The target is a histidine kinase, or possibly a single domain of one. Its binding site is built mostly from loops, which present aromatic and aliphatic side chains, some charged residues and stretches of backbone open to hydrogen bonding. The binder is a helical minibinder of 76 residues.

Target sequence: MKFRLLAAATVLTVISSTASADFSGTASITSDYDYRGFAQSAEGFALQGSVDYAHDNGFYASVWGSSLDWGKAYDADIEVDLVVGFSKDIGDSGISWDVGYIGYLYPGLSSVNFGELYGGFSFGDFGVKLSYANDFAGVGDSAWYIDAGYTHEWESGWSVLVYGGYSFGDAFSYRDGLLFGNTDFFNYGTGLGYTFKQLYVEAKIVGTNLSGPFEIDSGVFANDLRAVFTATLSIP

Starting binder: MRRRNAEIRDLLERLFDEVNASGGSGDSPEARELAEELKELLADDDDPDDEDARLAVAAYEDGNKFLFRLFYMKYI

Structure prediction before any mutation:
């Protein structure tokens, strides 16, 4: 079984090892770093990479990074994510659980650093995860995120993915009642992938249900319907 | 300076309210005037406590409602 950590949108983890501990890594280029339906590289290319550790006892840790583009006024050029967690199969049920913590770090703009505690289940190609931030993006208010996804890979190397998530909580509800009420929102993605040896290429459509005054249709934090293309190299 | 910080806070709250009143567009003469006043007040302000206010005004100028709200909420 292969371990794959998706630090930005959905963390679905499958851990399998015949050794006591394994290191692995990834390097990617994407046409748009999408985070829960929002463009983090302003619909431009981003370089991404990870170093991953998995232990037979179910412990895992990861460091992931990406270039960013949040606009000219900000020194948010890089995001670094730190992950620790545990994942185990539940007997022979075909169900696995996963719990962990992710820290989002923004060197140069550390006031927006925050973390999330998450927990989830997987069954076959399906996964569901609930995430909680006590101080979302440093704003002083909490946020919840629930997501679910389906990924299937055939022996040919072709794969399909579909996922959705819902962001809600106090960070999305301004305390005096927002202009437009809460800005709880739904994000989604669907696409195709192809794996050949260590190379994985993916094309997907992503977006949110945000509309009207909350829609951003291009550039920094674009949240409309967009195509995203990614190539990832895995390092055993 | 307590009085200067209170003035920055007042102007930024009024800018946020004006963006609210304009349907989130922020393209009203009142919003633009408030933003210019904030920019002038913040131009020589080195106080680290006002960094989020500077970033909020910059996000308003870029038309980025999510970063504007983010830094507004951090400052307030």
């Amino acid at each position: 079984m292969k371990f794959r950590l998706l630090a930005a949108a959905t963390v679905l983890t499958v851990i399998s090892s015949t050794a006591s501990a394994d290191f692995s890594g990834t390097a990617s280029i994407t046409s748009d770093y999408d985070y829960r339906g929002f463009a983090q590289s302003a619909e431009g290319f981003a370089l991404q990479g990870s170093v991953d550790y998995a232990h037979d006892n179910g412990f895992y840790a990861s460091v992931w990074g990406s270039s960013l583009d949040w606009g000219k006024a900000y020194d948010a050029d890089i995001e670094v994510d730190l992950v620790v967690g545990f994942s185990k199969d539940i007997g022979d049920s075909g169900i696995s659980w996963d719990v962990g913590y992710i820290g989002y770090l923004y060197p140069g703009l550390s006031s927006v650093n925050f973390g999330e505690l998450y927990g989830g289940f997987s069954f076959g190609d399906f996964g569901v995860k609930l995430s909680y931030a006590n101080d979302f993006a440093g704003v002083g208010d909490s946020a919840w995120y629930i997501d679910a996804g389906y990924t299937h890979e055939w022996e040919s190397g072709w794969s399909v993915l579909v996922y959705g998530g819902y962001s809600f909580g106090d960070a999305f509800s301004y305390r005096d009642g927002l202009l437009f009420g809460n800005t709880d929102f739904f994000n989604y993605g669907t696409g195709l992938g192809y794996t050949f040896k260590q190379l994985y290429v993916e094309a997907k459509i992503v977006g949110t249900n945000l509309s009207g005054p909350f829609e951003i249709d291009s550039g920094v934090f674009a949240n409309d319907l967009r195509a995203v293309f990614t190539a990832t190299l895995s390092i055993p | 300076m307590r009085r200067r910080n209170a003035e920055i806070r007042d102007l930024l709250e009024r800018l946020f309210d004006e963006v609210n009143a304009s349907g989130g567009s922020g393209d009203s003469p009142e919003a633009r005037e408030l933003a210019e006043e904030l920019k002038e007040l913040l131009a020589d302000d080195d106080d680290p406590d006002d960094e989020d206010a500077r970033l909020a005004v910059a996000a308003y100028e870029d038309g980025n409602k999510f970063l504007f709200r983010l830094f507004y909420m951090k400052y307030i």

At the outset, the binder's helix 4 makes most of the contacts, while helix 3 lies against target Tyr74 and helix 1 reaches target Leu178 and Leu179. Each trial alters the working design, meaning the best one so far, and is compared with it. All structures and outcomes here come from computation, not measurement.

## Trial 1: Helices 3 and 4

What would you expect from Glu51Tyr + Lys65Met + Tyr72Met + Lys74Val? Expect weaker binding, so the starting design stays.

Binder Lys65 hydrogen-bonds to the backbone of target Pro213, and Lys74 to that of target Ser111 and Gly138. Methionine and valine side chains cannot replace those bonds. That may explain the loss, but the variant has no reliable pose and the changes come as a group.

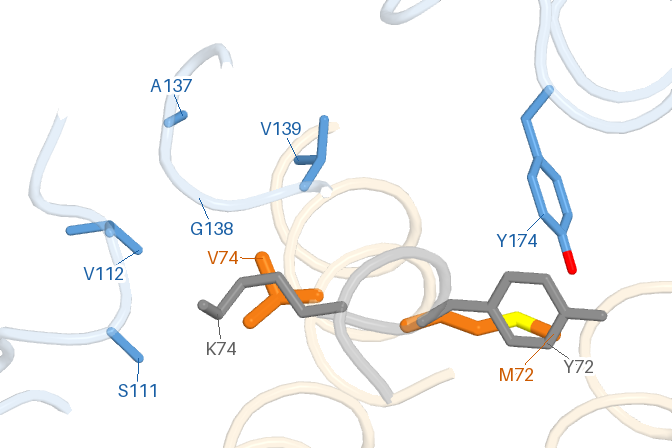
Lys74Val and Tyr72Met, with old side chains in gray, new ones in orange and target residues, including Ser111, Gly138 and Tyr174, in blue. In every panel, a dashed line is a polar contact in that particular model; the description keeps to bonds found in a majority of the models.

## Trial 2: Tyrosine at 51

Does Glu51Tyr alone do anything to binding? Not really: it is predicted to be neutral and is not kept.

The glutamate only grazes target Leu109, and the tyrosine merely brushes target Gly108, Leu109 and Ser111. This position seems peripheral, so the previous loss probably involves the other three changes.

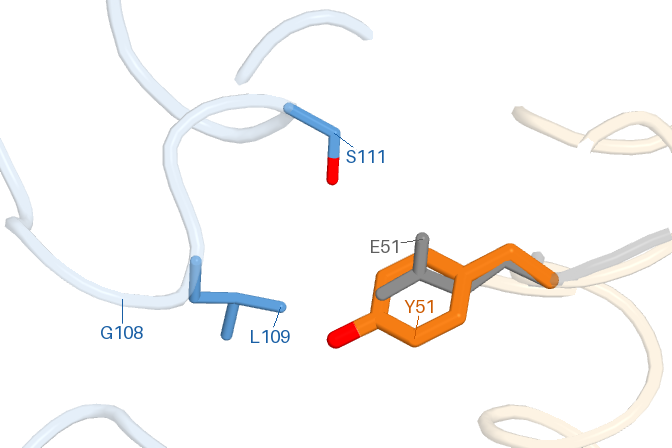
Glu51Tyr beside target Gly108, Leu109 and Ser111.

## Trial 3: Positions 55 and 64

Would you expect Leu55Glu + Asn64His to destabilise the complex? Yes, it is predicted to be less stable, and both changes are dropped.

Binder Leu55 rests against target Tyr74, while Asn64 lightly touches target Ile216, Val220 and Phe221. Putting a charge against the tyrosine ring could be costly, though the variant cannot be placed with confidence and the histidine may also matter.

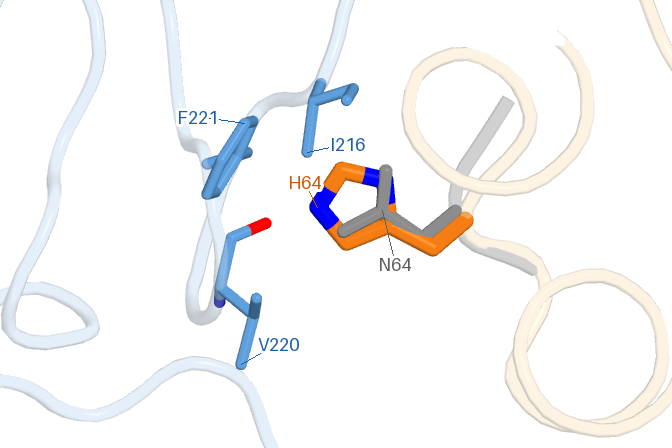
Asn64His, overlaid on the earlier pose, near target Ile216, Val220 and Phe221.

## Trial 4: Histidine at 71

What should happen with Phe71His? Expect weaker binding, so phenylalanine stays.

Binder Phe71 sits on helix 4 against target Tyr74, Leu109 and Val112. Histidine is smaller and more polar, and presumably a poorer match for this greasy patch. No dependable pose emerges to show its contacts.

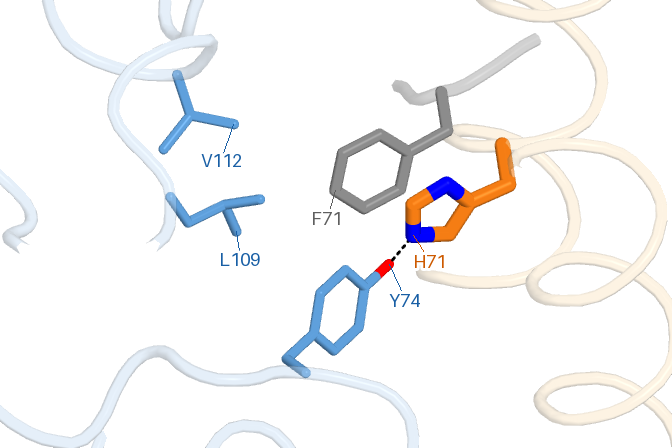
Phe71His with target Tyr74, Leu109 and Val112.

## Trial 5: Lysine at 70

Does Leu70Lys affect binding at all? Yes, it greatly weakens predicted binding and is discarded.

Binder Leu70, on helix 4, makes only glancing contact with target Val112, Ala137 and Val139, which hardly explains so large a loss. The variant's placement is uncertain, but a charge may be hard to accommodate among those nonpolar neighbours.

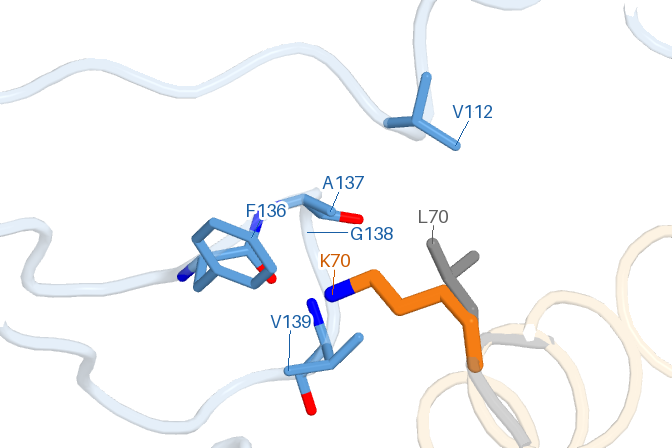
Leu70Lys, overlaid on the earlier pose, near target Val112, Ala137 and Val139.

## Trial 6: Methionine at 67

Would Leu67Met destabilise the complex? No, it is predicted to be far more stable, and this becomes the working design.

Both side chains reach from helix 4 to target Trp70, Tyr74 and Phe221, but flexible, unbranched methionine may fit between the rings better. The surroundings shift too: binder Asp62, Asn64 and Arg69 gain hydrogen bonds to the target backbone at Lys72, Trp70 and Leu179, respectively. Binder Ala59 loses its backbone bond to target Tyr74, and Phe66 leaves target Phe38.

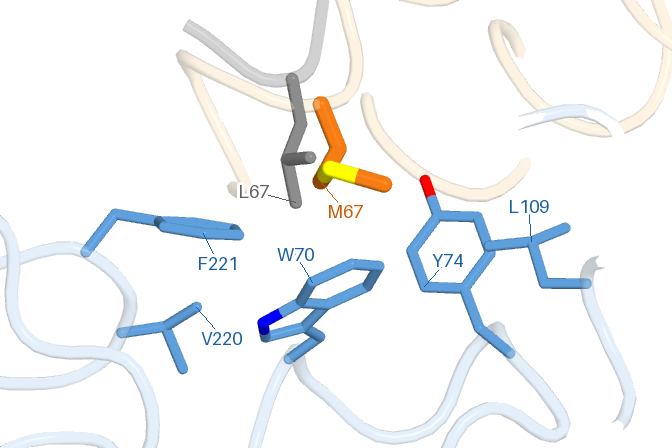
Leu67Met among target Trp70, Tyr74 and Phe221.

## Trial 7: Glutamate at 62

What would you expect from Asp62Glu? Expect stronger binding, and the change is carried forward.

On helix 3, the aspartate hydrogen-bonds to the backbone of target Lys72. Glutamate keeps that bond, adds another to the backbone of target Ala73 and lies along the target loop from Gly71 to Ala73. The charge is unchanged, so the benefit probably comes from reach.

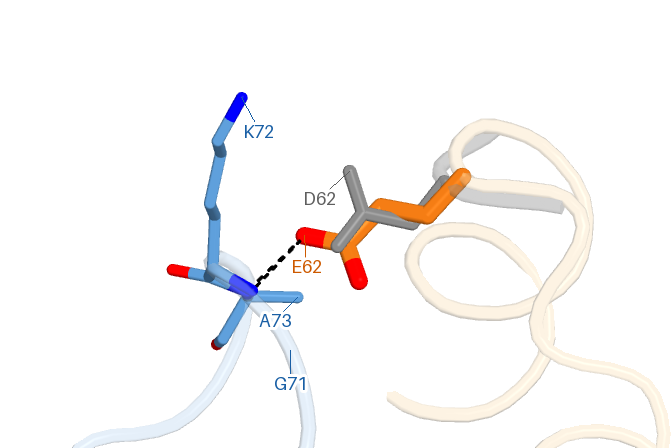
Asp62Glu beside target Gly71, Lys72 and Ala73.

## Trial 8: Alanine at 69

Does Arg69Ala make any difference? Not really: predicted binding is about the same, and arginine stays.

From helix 4, Arg69 bonds to the backbone of target Leu178 and Leu179 and touches target Phe214. Alanine contacts target Phe180 instead. Binder Phe16 and Phe66 lose packing in this region, while Lys65 gains contact with target Ile216. The contacts do not explain why giving up so much costs so little.

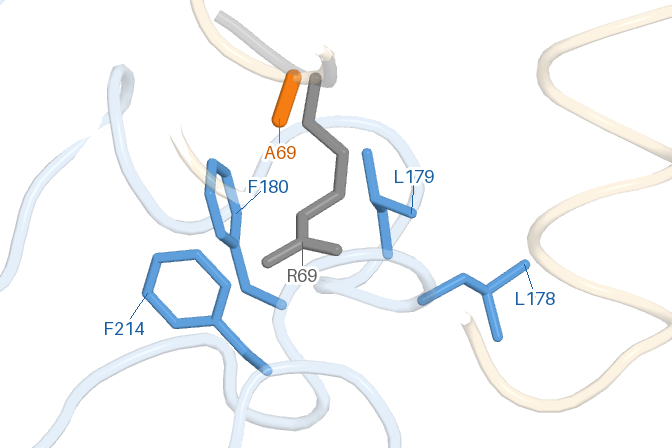
Arg69Ala with target Leu178, Leu179, Phe180 and Phe214.

## Trial 9: Positions 7 and 62

Would you expect Glu7Arg + Glu62Ser to destabilise the complex? Yes, severely, according to the prediction, so neither is kept.

Binder Glu7, on helix 1, has no consistent target contact, whereas Glu62 holds the backbone of target Lys72 and Ala73. Serine may be too short to do that, although this paired change yields no trustworthy pose and cannot settle the cause.

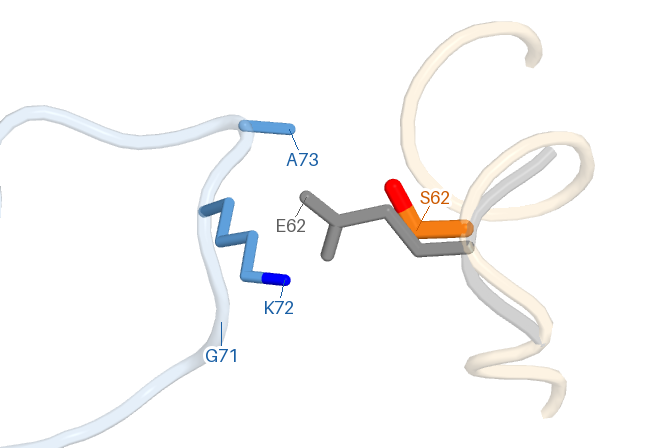
Glu62Ser, overlaid on the earlier pose, near target Gly71, Lys72 and Ala73.

## Trial 10: The C-terminal end

What would Lys74Glu + Ile76Arg do? Expect much weaker binding, leaving the working design as it is.

Binder Lys74 donates hydrogen bonds to the backbone of target Ser111 and Gly138, which a glutamate side chain cannot do. Binder Ile76 contacts target Tyr174 and Arg175, where another arginine might be repelled. Either could hurt, and the variant's pose is unresolved.

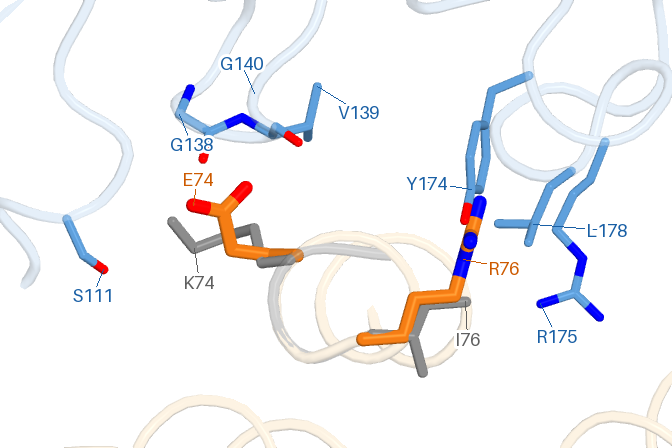
Lys74Glu and Ile76Arg, overlaid on the earlier pose, near target Ser111, Gly138, Tyr174 and Arg175.

## Trial 11: Tyrosine at 16

Does Phe16Tyr do anything to binding? Not really: it is computed to be neutral and is set aside.

Either ring reaches from helix 1 to target Leu178. The new hydroxyl bonds to that residue's backbone, but binder Arg69 loses its own bond there, so the two effects may cancel.

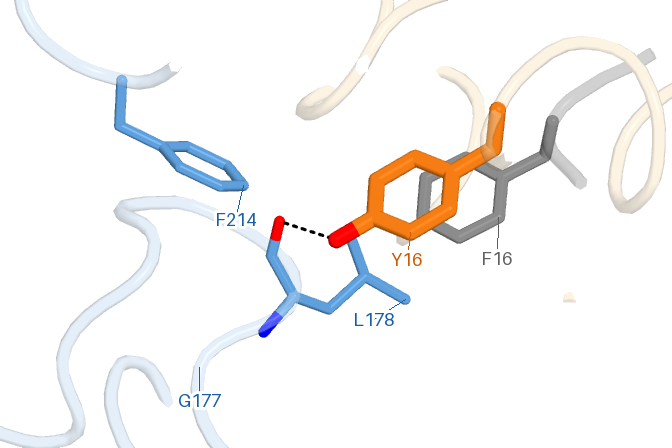
Phe16Tyr with target Gly177, Leu178 and Phe214.

## Trial 12: From helix 3 into helix 4

Would Glu62Arg + Asn64Phe + Phe66Leu + Arg69Tyr destabilise the complex? Yes, predicted stability falls sharply, and the set is dropped.

Binder Glu62, Asn64 and Arg69 all hydrogen-bond to target backbone, while Phe66 lies against target Leu179, Phe180 and Phe221. The variant finds no convincing pose. Earlier trials make the charge reversal at 62 a reasonable suspect, but no change is isolated.

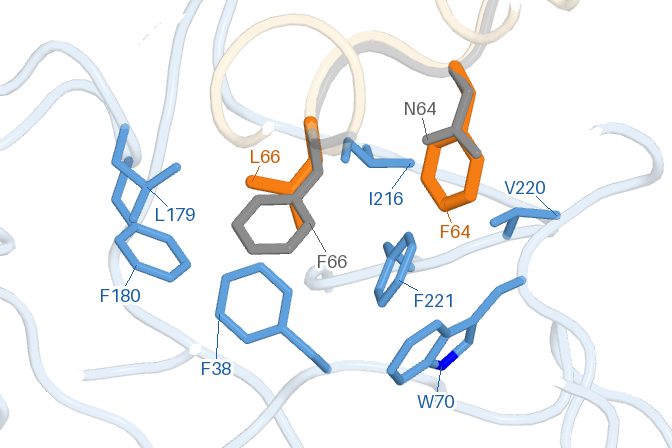
Asn64Phe and Phe66Leu, overlaid on the earlier pose, near target Trp70, Leu179, Phe180 and Phe221.

## Trial 13: Glycine at 59

What would you expect from Ala59Gly? Expect weaker binding, so the working design is unchanged.

Alanine on helix 3 just skims target Tyr74, and glycine makes a backbone hydrogen bond to it. However, binder Arg69 loses its bond to target Leu178, and Ile76 loses contact with target Tyr174. Those losses, or glycine's tendency to loosen helices, may outweigh the new bond here.

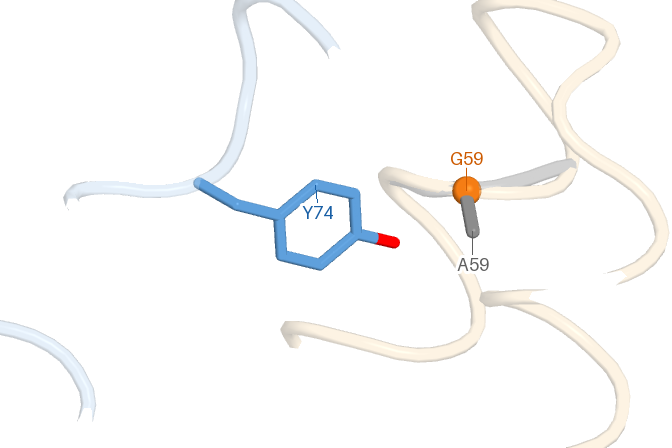
Ala59Gly beside target Tyr74.

## Trial 14: Positions 59 and 66

Does Ala59Gly + Phe66Ile alter binding? Yes, it strengthens predicted binding, and both changes enter the working design.

Gly59 again bonds to target Tyr74. On helix 4, Ile66 keeps the contact with target Phe221 but trades target Leu179 and Phe180 for Phe38 and Ile216. Binder Asn64 also settles against target Phe221, while binder Arg69, Tyr72 and Ile76 lose some packing.

Since glycine alone is unfavourable, isoleucine makes the difference in this background, perhaps because its compact, branched shape suits the new patch. Whether it needs the glycine is untested.

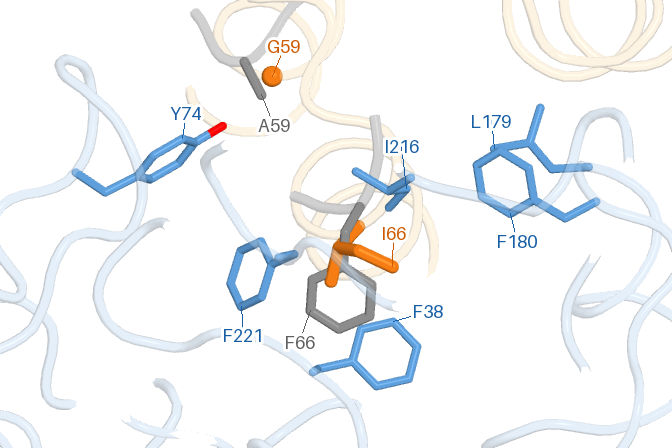
Phe66Ile and Ala59Gly with target Phe38, Tyr74, Ile216 and Phe221.

## Trial 15: Arginine at 20

Would you expect Asn20Arg to destabilise the complex? Yes, the predicted loss is large, and asparagine stays.

On helix 1, Asn20 grazes target Phe180, and arginine does little more than brush target Asp176 and Phe180. Binder Met73 loses contact with target Val139, while Glu62 gains contact with target Gly71. These small shifts leave the size of the loss unexplained.

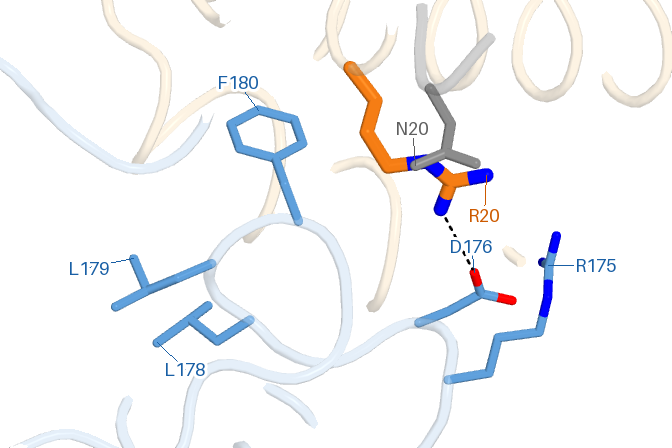
Asn20Arg near target Arg175, Asp176 and Phe180.

## Trial 16: Positions 55 and 70

What should happen with Leu55Lys + Leu70Arg? Expect far weaker binding, so both leucines remain.

Lys55 preserves leucine's contacts with target Tyr74. Arg70 exchanges packing against target Val139 for Val112 and Leu179, and bonds to the backbone of target Ser111 and Ala137. Despite some gains elsewhere, binder Met67, Phe71 and Met73 lose contact with target Trp70, Val112 and Val139, respectively. Together with Leu70Lys, this suggests that a long, charged residue at 70 disturbs the nonpolar interface, though Lys55 may contribute.

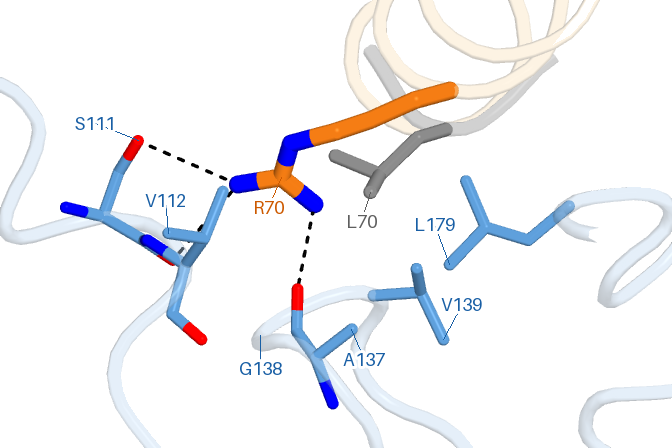
Leu70Arg with target Ser111, Val112, Ala137, Val139 and Leu179.

## Trial 17: Helix 1 and the C-terminal region

Does Phe16Tyr + Tyr72Phe + Met73Lys + Ile76Val affect binding? Yes, it is predicted to strengthen it, and all four are kept.

Binder Lys73 retains methionine's packing against target Val139 and Ala171. It adds contact with target Leu178, a salt bridge to target Asp141 and hydrogen bonds to the backbone of target Asp170 and Ser173.

Binder positions 16, 72 and 76, previously making little or no contact, now gather around target Tyr174. Tyr16 also meets target Leu178 and bonds to the backbone of target Gly177. Nearby, binder Glu13 gains a hydrogen bond to target Tyr174 and a salt bridge to target Arg175. The gain plausibly comes from engaging this loop more fully, but no single change can claim it.

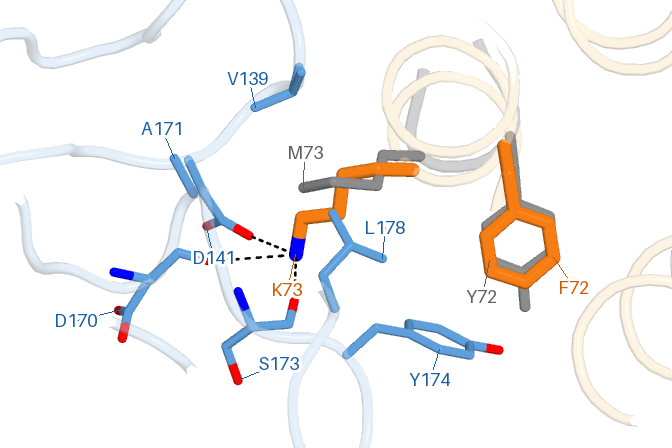
Met73Lys and Tyr72Phe with target Val139, Asp141, Asp170, Ser173 and Tyr174.

## Trial 18: Asparagine at 67

Would Met67Asn destabilise the complex? Yes, it is predicted to be much less stable, so methionine stays.

Asparagine still touches target Tyr74 and Phe221, but replaces packing against target Trp70 with a bond to its backbone. Binder Glu62 also loses packing against target Ala73, while Lys74 gains contact with target Val112. A short polar side chain seems a poor filling for this aromatic pocket, even with a new hydrogen bond.

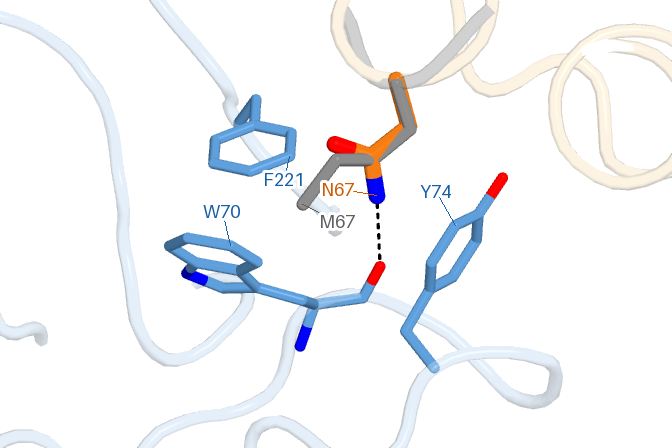
Met67Asn among target Trp70, Tyr74 and Phe221.

## What this target wants

The best design comes from trial 17 and is predicted to bind far better than the start. It carries Phe16Tyr + Ala59Gly + Asp62Glu + Phe66Ile + Leu67Met + Tyr72Phe + Met73Lys + Ile76Val.

Final binder: MRRRNAEIRDLLERLYDEVNASGGSGDSPEARELAEELKELLADDDDPDDEDARLAVAGYEEGNKIMFRLFFKKYV

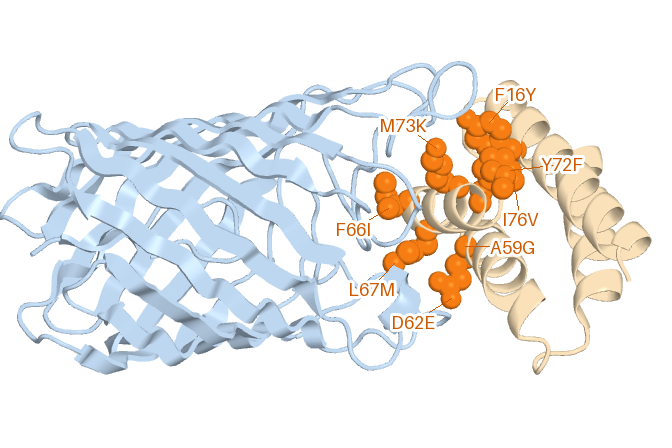
The whole final complex, with the target in pale blue, the binder in pale orange and side chains that differ from the start as orange spheres.

The predictions favour a nonpolar centre on binder helix 4: methionine at 67 among target Trp70, Tyr74 and Phe221, phenylalanine at 71 against target Leu109 and Val112, and leucine at 70 beside target Val139. With glycine at 59, isoleucine is preferred to phenylalanine at 66.

Around that centre, they favour polar side chains long enough to reach the target's loop backbones, most clearly glutamate at binder position 62. Grouped changes also support lysines at 73 and 74, and a cluster of binder Tyr16, Phe72 and Val76 around target Tyr174. Binder positions 51 and 69 tolerate the single changes tried.

The predictions argue against asparagine at 67, histidine at 71, positive charge at 70, arginine at 20 and glycine at 59 on its own. Across these trials, an added hydrogen bond appears to be a poor trade for lost packing at the centre.